Target, the phage tail tube protein GTA-gp10 from Rhodobacterales: MNSKRGGVTLLVDGTNYDVRVTTNAMVRYQDHSGESFLDGIAALQTSQSDVRRMRNLFWAGVSHIEDMTPEKAGDLMDEVGFAVALEKVSEAAALAFPQPSDGDAVGNGRAAKAAKPKKPTT

Starting nanobody (VHH): DVQLVESGGGSVQAGGSLRLSCAASGKTFSIYAMGWFRQAPGKEREGVAAGSFKTGRTYYADSVKGRFTVSLDNAENTVYLQMNSLKPEDTALYYCAASGLALFNWINERFYAYWGQGTQVTVSS

Modelled complex:
């Protein structure tokens, strides 16, 4: 199942993989890595040389798929590149966490200006 | 890595306008999003506005909604901040920031990997 609230599609050699940052994905990440998912994401943004962290973050996002091991996730990363794989994980995380302070246009169904005059924009 | 260069700061009377710009250069992951933070004397740095190159969505702090507009130029890896109806409380050092990953918490500094040196905005009464 692919849900817009938590999943994004990654195409690898003709196969679609569903990348989702669910509560269980974050727990599996923490159990496997010893750090929270949010700490891992933040650390990645300041250092992009930790291949173990990169694979663990991506693996967490695909860990809901049957028979998906960290090593198999690494193989997928090799096919599409680290940048593409990590972008998908971060996009899936963005779908899972509502943005703070952005409730006007999207969250409440009305644009900030149209809190009085206009409709929301997409 | 990635270098961010802000410009457009200066002094203006209350009610006036300024436009900040920030260009990103260098090689790394693609820039996914850029934003603006500010720090007034004696205060902690706070988020002002941000935008995503990927989705086109923009985000604003409540204190600047309706007065400030962030815009993005994907071709130039550049973010702009149009500041209208400026108030003395907008006086601050404004920093440009960038992320190579999607913003799931645009206002939290920890999720921006790259930072400019800041440009001063001074609004006099």
């Amino acid at each position: 199942m692919n849900s817009k609230r938590g999943g994004v599609t990654l195409l690898v050699d003709g196969t679609n993989y569903d990348v989702r940052v669910t509560t269980n994905a974050m727990v599996r990440y923490q159990d496997h890595s010893g750090e929270s998912f949010l700490d891992g994401i933040a650390a990645l943004q300041t250092s992009q040389s930790d291949v173990r962290r990169m694979r663990n973050l991506f693996w967490a996002g695909v860990s809901h798929i049957e028979d998906m091991t960290p090593e198999k996730a690494g193989d997928l990363m090799d096919e599409v590149g680290f940048a593409v794989a990590l972008e998908k994980v971060s996009e899936a995380a963005a779908l899972a966490f509502p943005q703070p302070s952005d409730g006007d246009a999207v969250g409440n169904g009305r644009a900030a200006k149209a809190a009085k005059p206009k409709k929301p924009t997409t | 890595d990635v270098q961010l260069v802000e410009s457009g700061g200066g002094s203006v009377q209350a009610g006036g306008s300024l436009r900040l710009s920030c260009a990103a250069s260098g090689k790394t992951f693609s820039i996914y999003a850029m934003g603006w933070f500010r720090q007034a004397p004696g205060k902690e740095r706070e988020g002002v506005a941000a935008g995503s190159f990927k989705t086109g969505r923009t985000y604003y702090a409540d204190s600047v909604k309706g007065r400030f507009t962030v815009s993005l130029d994907n071709a130039e890896n550049t973010v702009y901040l149009q500041m209208n109806s400026l108030k003395p409380e907008d006086t601050a050092l404004y920093y440009c920031a960038a992320s190579g990953l999607a913003l799931f918490n645009w206002i939290n500094e920890r999720f921006y990997a790259y930072w400019g040196q800041g440009t001063q905005v001074t609004v006099s009464s």

The site combines helical target residues (L38 to T46 and L86 to A94) with loop residues, chiefly Q48 and F97 to D102. The binder reaches it mostly through CDR3, helped by CDR1, CDR2 and a little framework. Numbering is sequential along each chain, not an antibody scheme, and all mutations are in the binder. Every structure and binding effect here is computed, and none is measured.

R110T/F111L, tried on the starting design, sharply decreases predicted affinity. In CDR3, R110 forms a salt bridge with target D39, while F111 rests against target I41 and A42. The variant has no reliable pose, but threonine cannot supply the charge and leucine offers less surface, so either could be responsible.

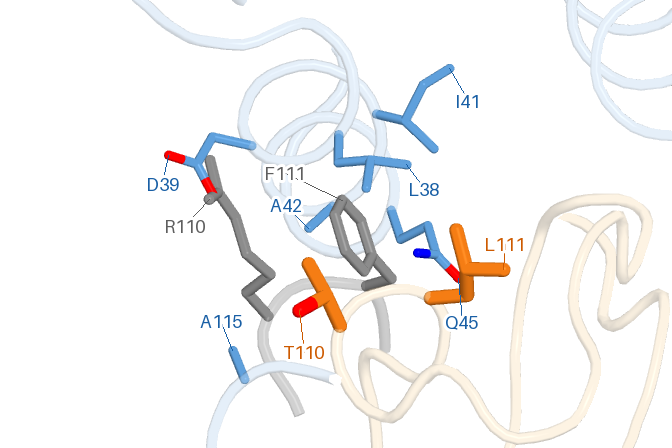
R110T/F111L near target D39, I41, A42 and Q45, with old side chains gray, new ones orange and target residues blue. The close-ups each come from a single predicted structure, whose polar contacts are dashed; the description keeps to bonds found in a majority of the models.

F29L/I107P/F111L is predicted to destabilize the complex. Originally, F29 in CDR1 contacts target Q48 and A83, and I107 in CDR3 contacts target P100. The binding geometry becomes uncertain. Trimming two aromatics and constraining the loop with proline are both plausible costs.

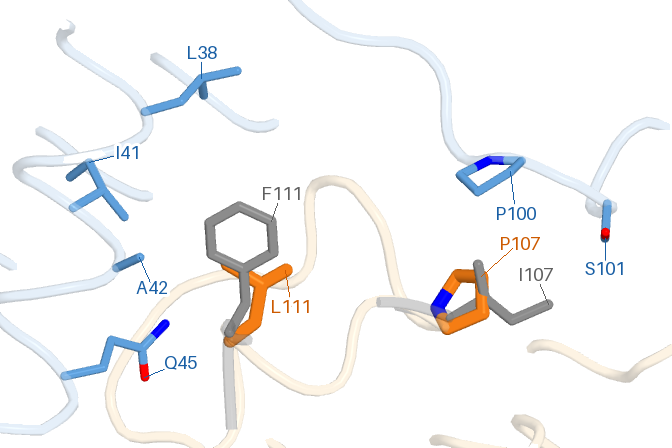
I107P and F111L, overlaid on the earlier pose, near target I41, A42 and P100.

With T28K/Y59T, predicted affinity decreases. T28 in CDR1 has no lasting contact to lose, whereas the Y59 ring in CDR2 lies against target Q99. Losing that ring may matter, though the variant cannot be placed confidently enough to tell.

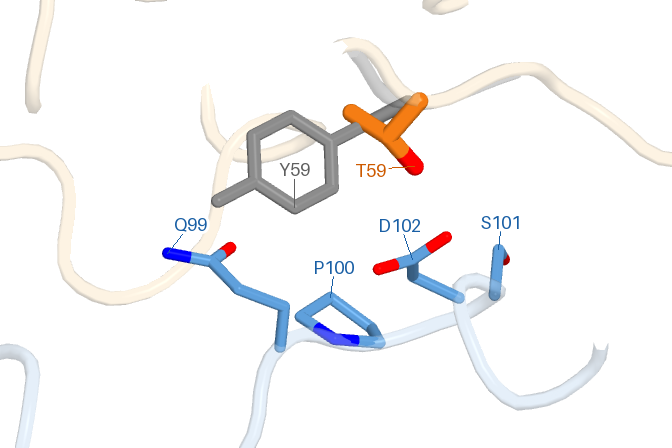
Y59T, overlaid on the earlier pose, beside target Q99 to D102.

Y59D/S99T/F104G is predicted to destabilize the complex severely. F104 in CDR3 covers a hydrophobic patch of target L38, I41, A93, A94 and F97, and S99 hydrogen-bonds to target Q45. No dependable pose emerges. Glycine would leave the patch bare, a likely penalty that cannot be separated from the other mutations.

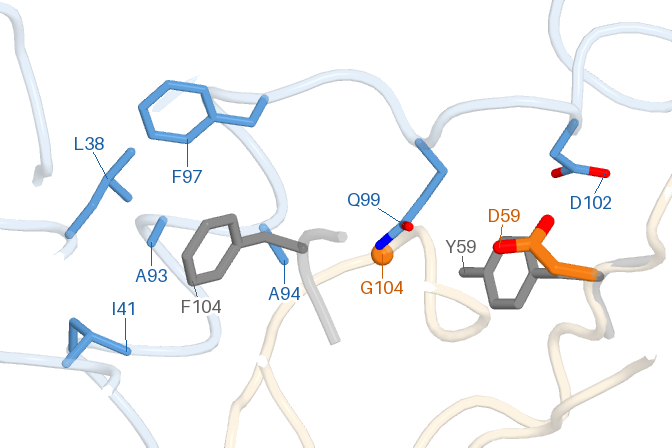
Y59D and F104G, overlaid on the earlier pose, with target L38, I41, F97 and Q99.

Y59G/F104L/R110K leaves predicted affinity about the same. G59 gives up the contact with target Q99, while K110 preserves the salt bridge to target D39. L104 keeps target I41, A93 and F97 and adds a backbone hydrogen bond to Q99. The binder repositions, bringing its L101 against target L44. Gains and losses may cancel, and the start remains the running best.

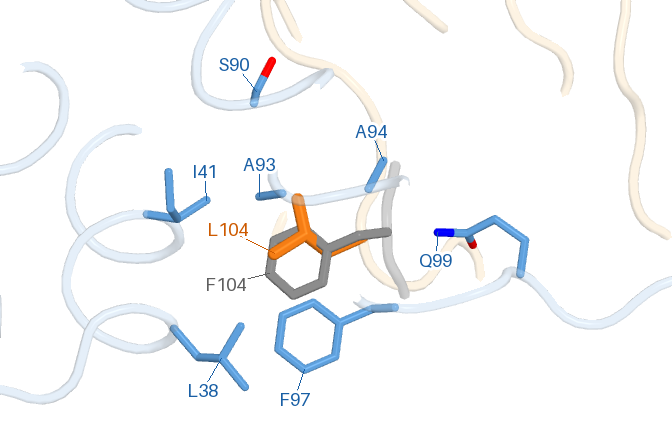
F104L among target L38, I41, A93, F97 and Q99.

F104V/R110K greatly increases predicted affinity and becomes the running best. V104 touches only target A93 and F97 on the patch, but makes the backbone hydrogen bond to Q99, and K110 still pairs with target D39. In the adjusted pose, binder K54 gains a salt bridge to target E91 and binder L101 reaches target L44. A compact hydrophobe may let the loop seat better. This variant differs from the previous one both in having valine and in retaining Y59, so valine alone cannot take the credit.

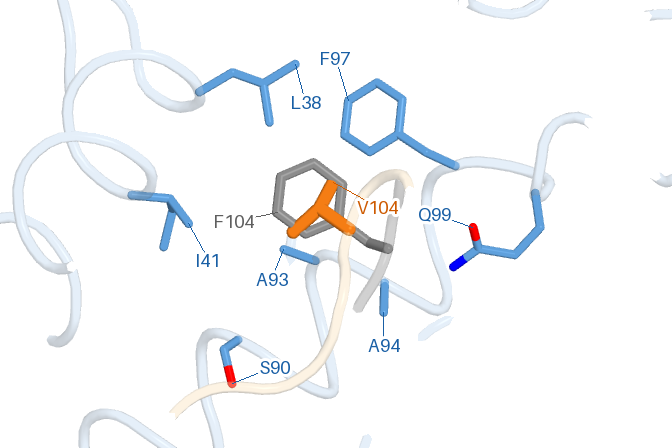
F104V, with the old binder overlaid on the new pose, near target A93, F97 and Q99.

Predicted affinity is essentially unchanged by S99A/Y112W, and neither mutation is kept. Alanine removes the serine's hydrogen bond to target Q45, and W112 loses the tyrosine's marginal contact with that residue. The binder resettles so that its G100 and L101 backbones hydrogen-bond to Q45, which may compensate.

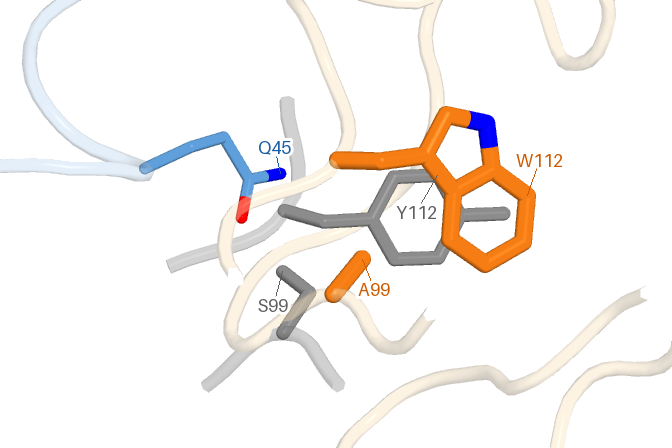
S99A and Y112W around target Q45.

W106P/N108S decreases predicted affinity. W106 in CDR3 lies against target Q99 and P100 and makes a backbone hydrogen bond to Q99. Proline, which has no backbone NH, loses the bond and only grazes Q99. Position 108 stays off the target, making proline the likelier cause. As the binder moves, its N105 leaves target P100, and new contacts from its Y59 and Y60 apparently fail to compensate.

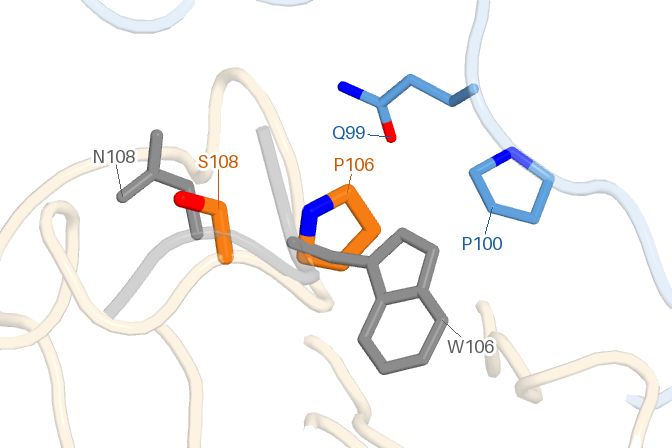
W106P/N108S, with the old binder overlaid on the new pose, beside target Q99 and P100.

A large drop in predicted affinity follows A102V/N105P. Binder A102 sits against target S90 and E91, with a backbone hydrogen bond to S90, and N105 contacts target P100. The variant's pose is unresolved. Valine may crowd the helix, or proline may distort CDR3.

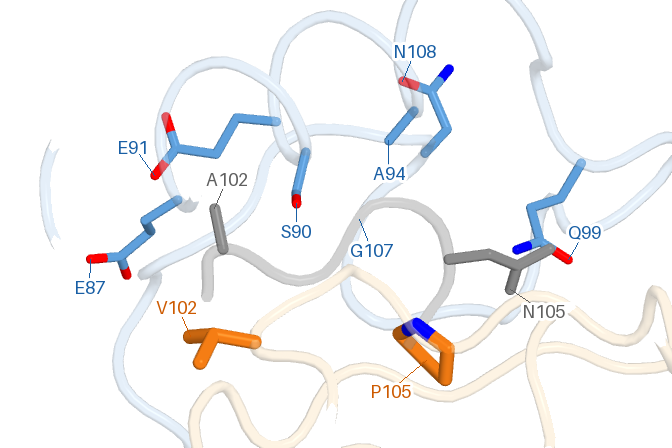
A102V/N105P near target S90, E91, A94 and Q99.

S99G/L101I/F111L is predicted to destabilize the complex strongly, and gives no trustworthy pose. It removes the serine that bonds to target Q45, reshapes the leucine touching target L44, L86 and S90, and takes the ring away from target I41 and A42. Every variant containing F111L so far has lost ground, which suggests the ring matters, although that mutation is never tested alone.

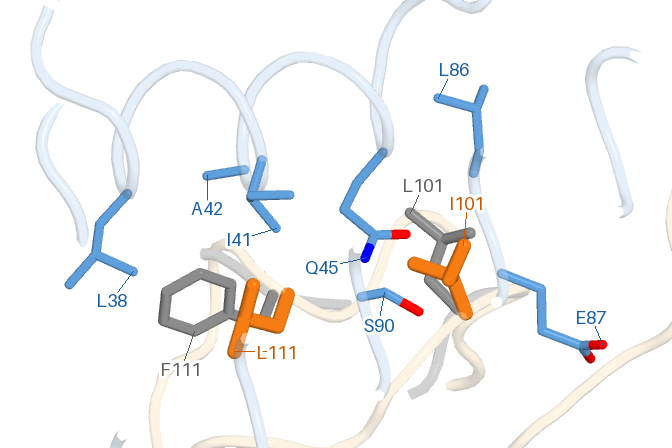
L101I and F111L, overlaid on the earlier pose, near target I41, A42, L86 and S90.

Y59N/K110F lowers predicted affinity steeply. Asparagine replaces the ring beside target Q99, and phenylalanine cannot form the salt bridge with target D39. No new contacts can be assigned with confidence. Together with the R110T variant, this points to a need for positive charge at 110.

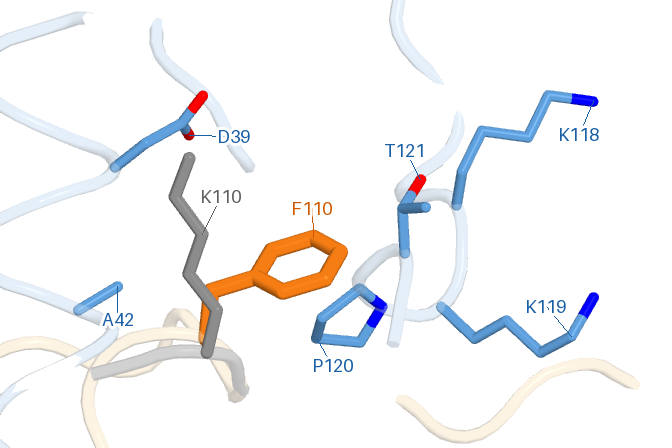
K110F, overlaid on the earlier pose, near target D39 and A42.

G100L/L103P/W106Y increases predicted affinity and takes over as the running best. Where glycine only brushes target Q45, L100 makes a backbone hydrogen bond to it. P103 loses a backbone bond to target Q99, while Y106 keeps its own but leaves target P100. With the binder reseated, its L101 also bonds to Q45, V104 reaches target L38 and A113 meets target T46. Contacts from binder L101 to target S90 and binder N105 to target P100 fade. Better engagement around Q45 may outweigh these losses, but no single mutation can be credited.

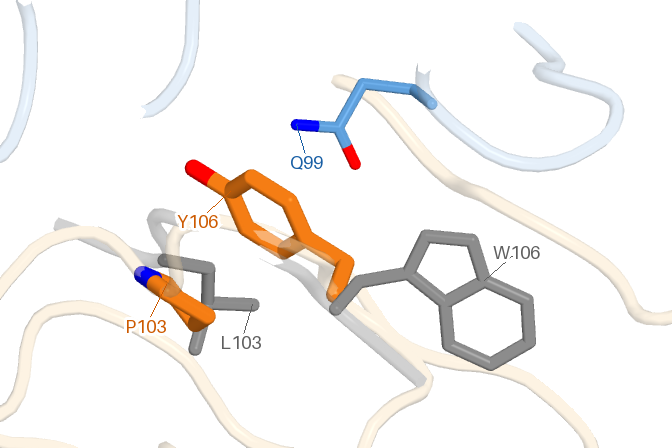
L103P and W106Y, with the old binder overlaid on the new pose, beside target Q99.

Y59F/L100M/V104L is predicted to destabilize the complex. F59 keeps the tyrosine's contacts with target Q99 and P100, and L104 even adds target I41, but M100 loses the backbone bond to target Q45. That loss is one possible cause. Here, touching more of the hydrophobic patch does not bring a better prediction.

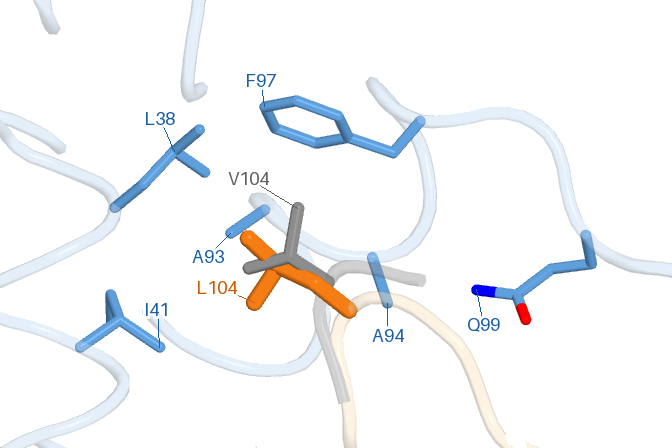
V104L among target L38, I41, A93 and F97.

With T55D/S99A, predicted affinity increases, giving a new running best. Position 55 in CDR2 has no persistent target contact before or after. Position 99 now has only a faint one with target Q45, as serine or alanine, so there is no hydrogen bond to lose. The binder moves, but the contacts do not explain the gain.

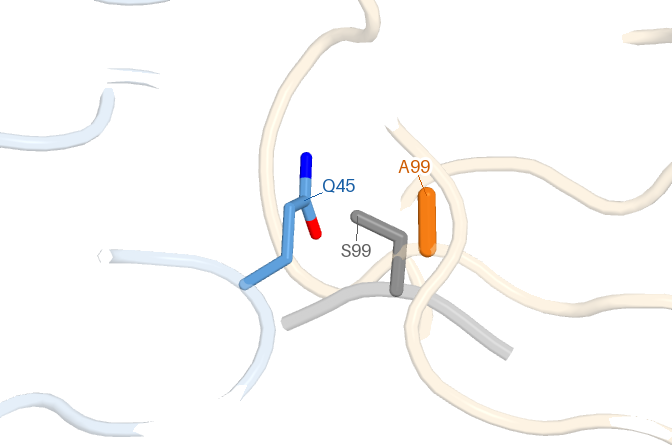
S99A beside target Q45.

N105Y/Y114M decreases predicted affinity and is dropped. N105 skims target P98, Q99 and P100, and the larger tyrosine skims only the first two. Position 114 is off the target with either residue. The pose changes, but these small contact differences offer no clear reason for the loss.

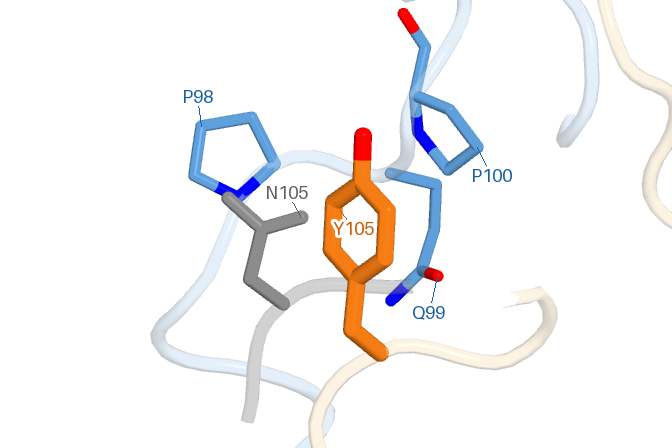
N105Y near target P98, Q99 and P100.

The best design overall carries T55D/S99A/G100L/L103P/V104 in place of F104, together with W106Y/R110K. Its modelled interface is confident, and its predicted affinity is far above that of the start.

Final sequence: DVQLVESGGGSVQAGGSLRLSCAASGKTFSIYAMGWFRQAPGKEREGVAAGSFKDGRTYYADSVKGRFTVSLDNAENTVYLQMNSLKPEDTALYYCAAALLAPVNYINEKFYAYWGQGTQVTVSS

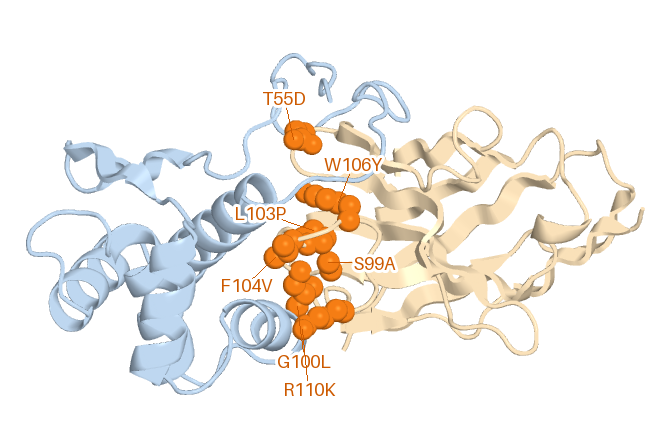
The whole final complex, with the target pale blue, the binder pale orange and side chains that differ from the start as orange spheres.

For this target, the predictions favor a compact hydrophobe at binder position 104, with valine against target L38, A93 and F97, and a positive side chain at 110 facing target D39. They favor a CDR3 whose backbone hydrogen-bonds to target Q45 (from 100, 101 and 111), S90 (from 102) and Q99 (from 104 and 106). The best design supports this with leucines at 100 and 101, a small alanine at 102, and aromatics at 59 and 106 beside target Q99 and at 111 beside target A42. Binder Y32 and K54 engage target E87 and E91, though neither is mutated here.

The predictions argue against removing the charge at 110, glycine at 104, leucine at 111, proline at 106 and added bulk at 102, with the caveat that each is seen only alongside other mutations. Proline depends on position: it is accepted at 103, but appears in losing variants at 105, 106 and 107.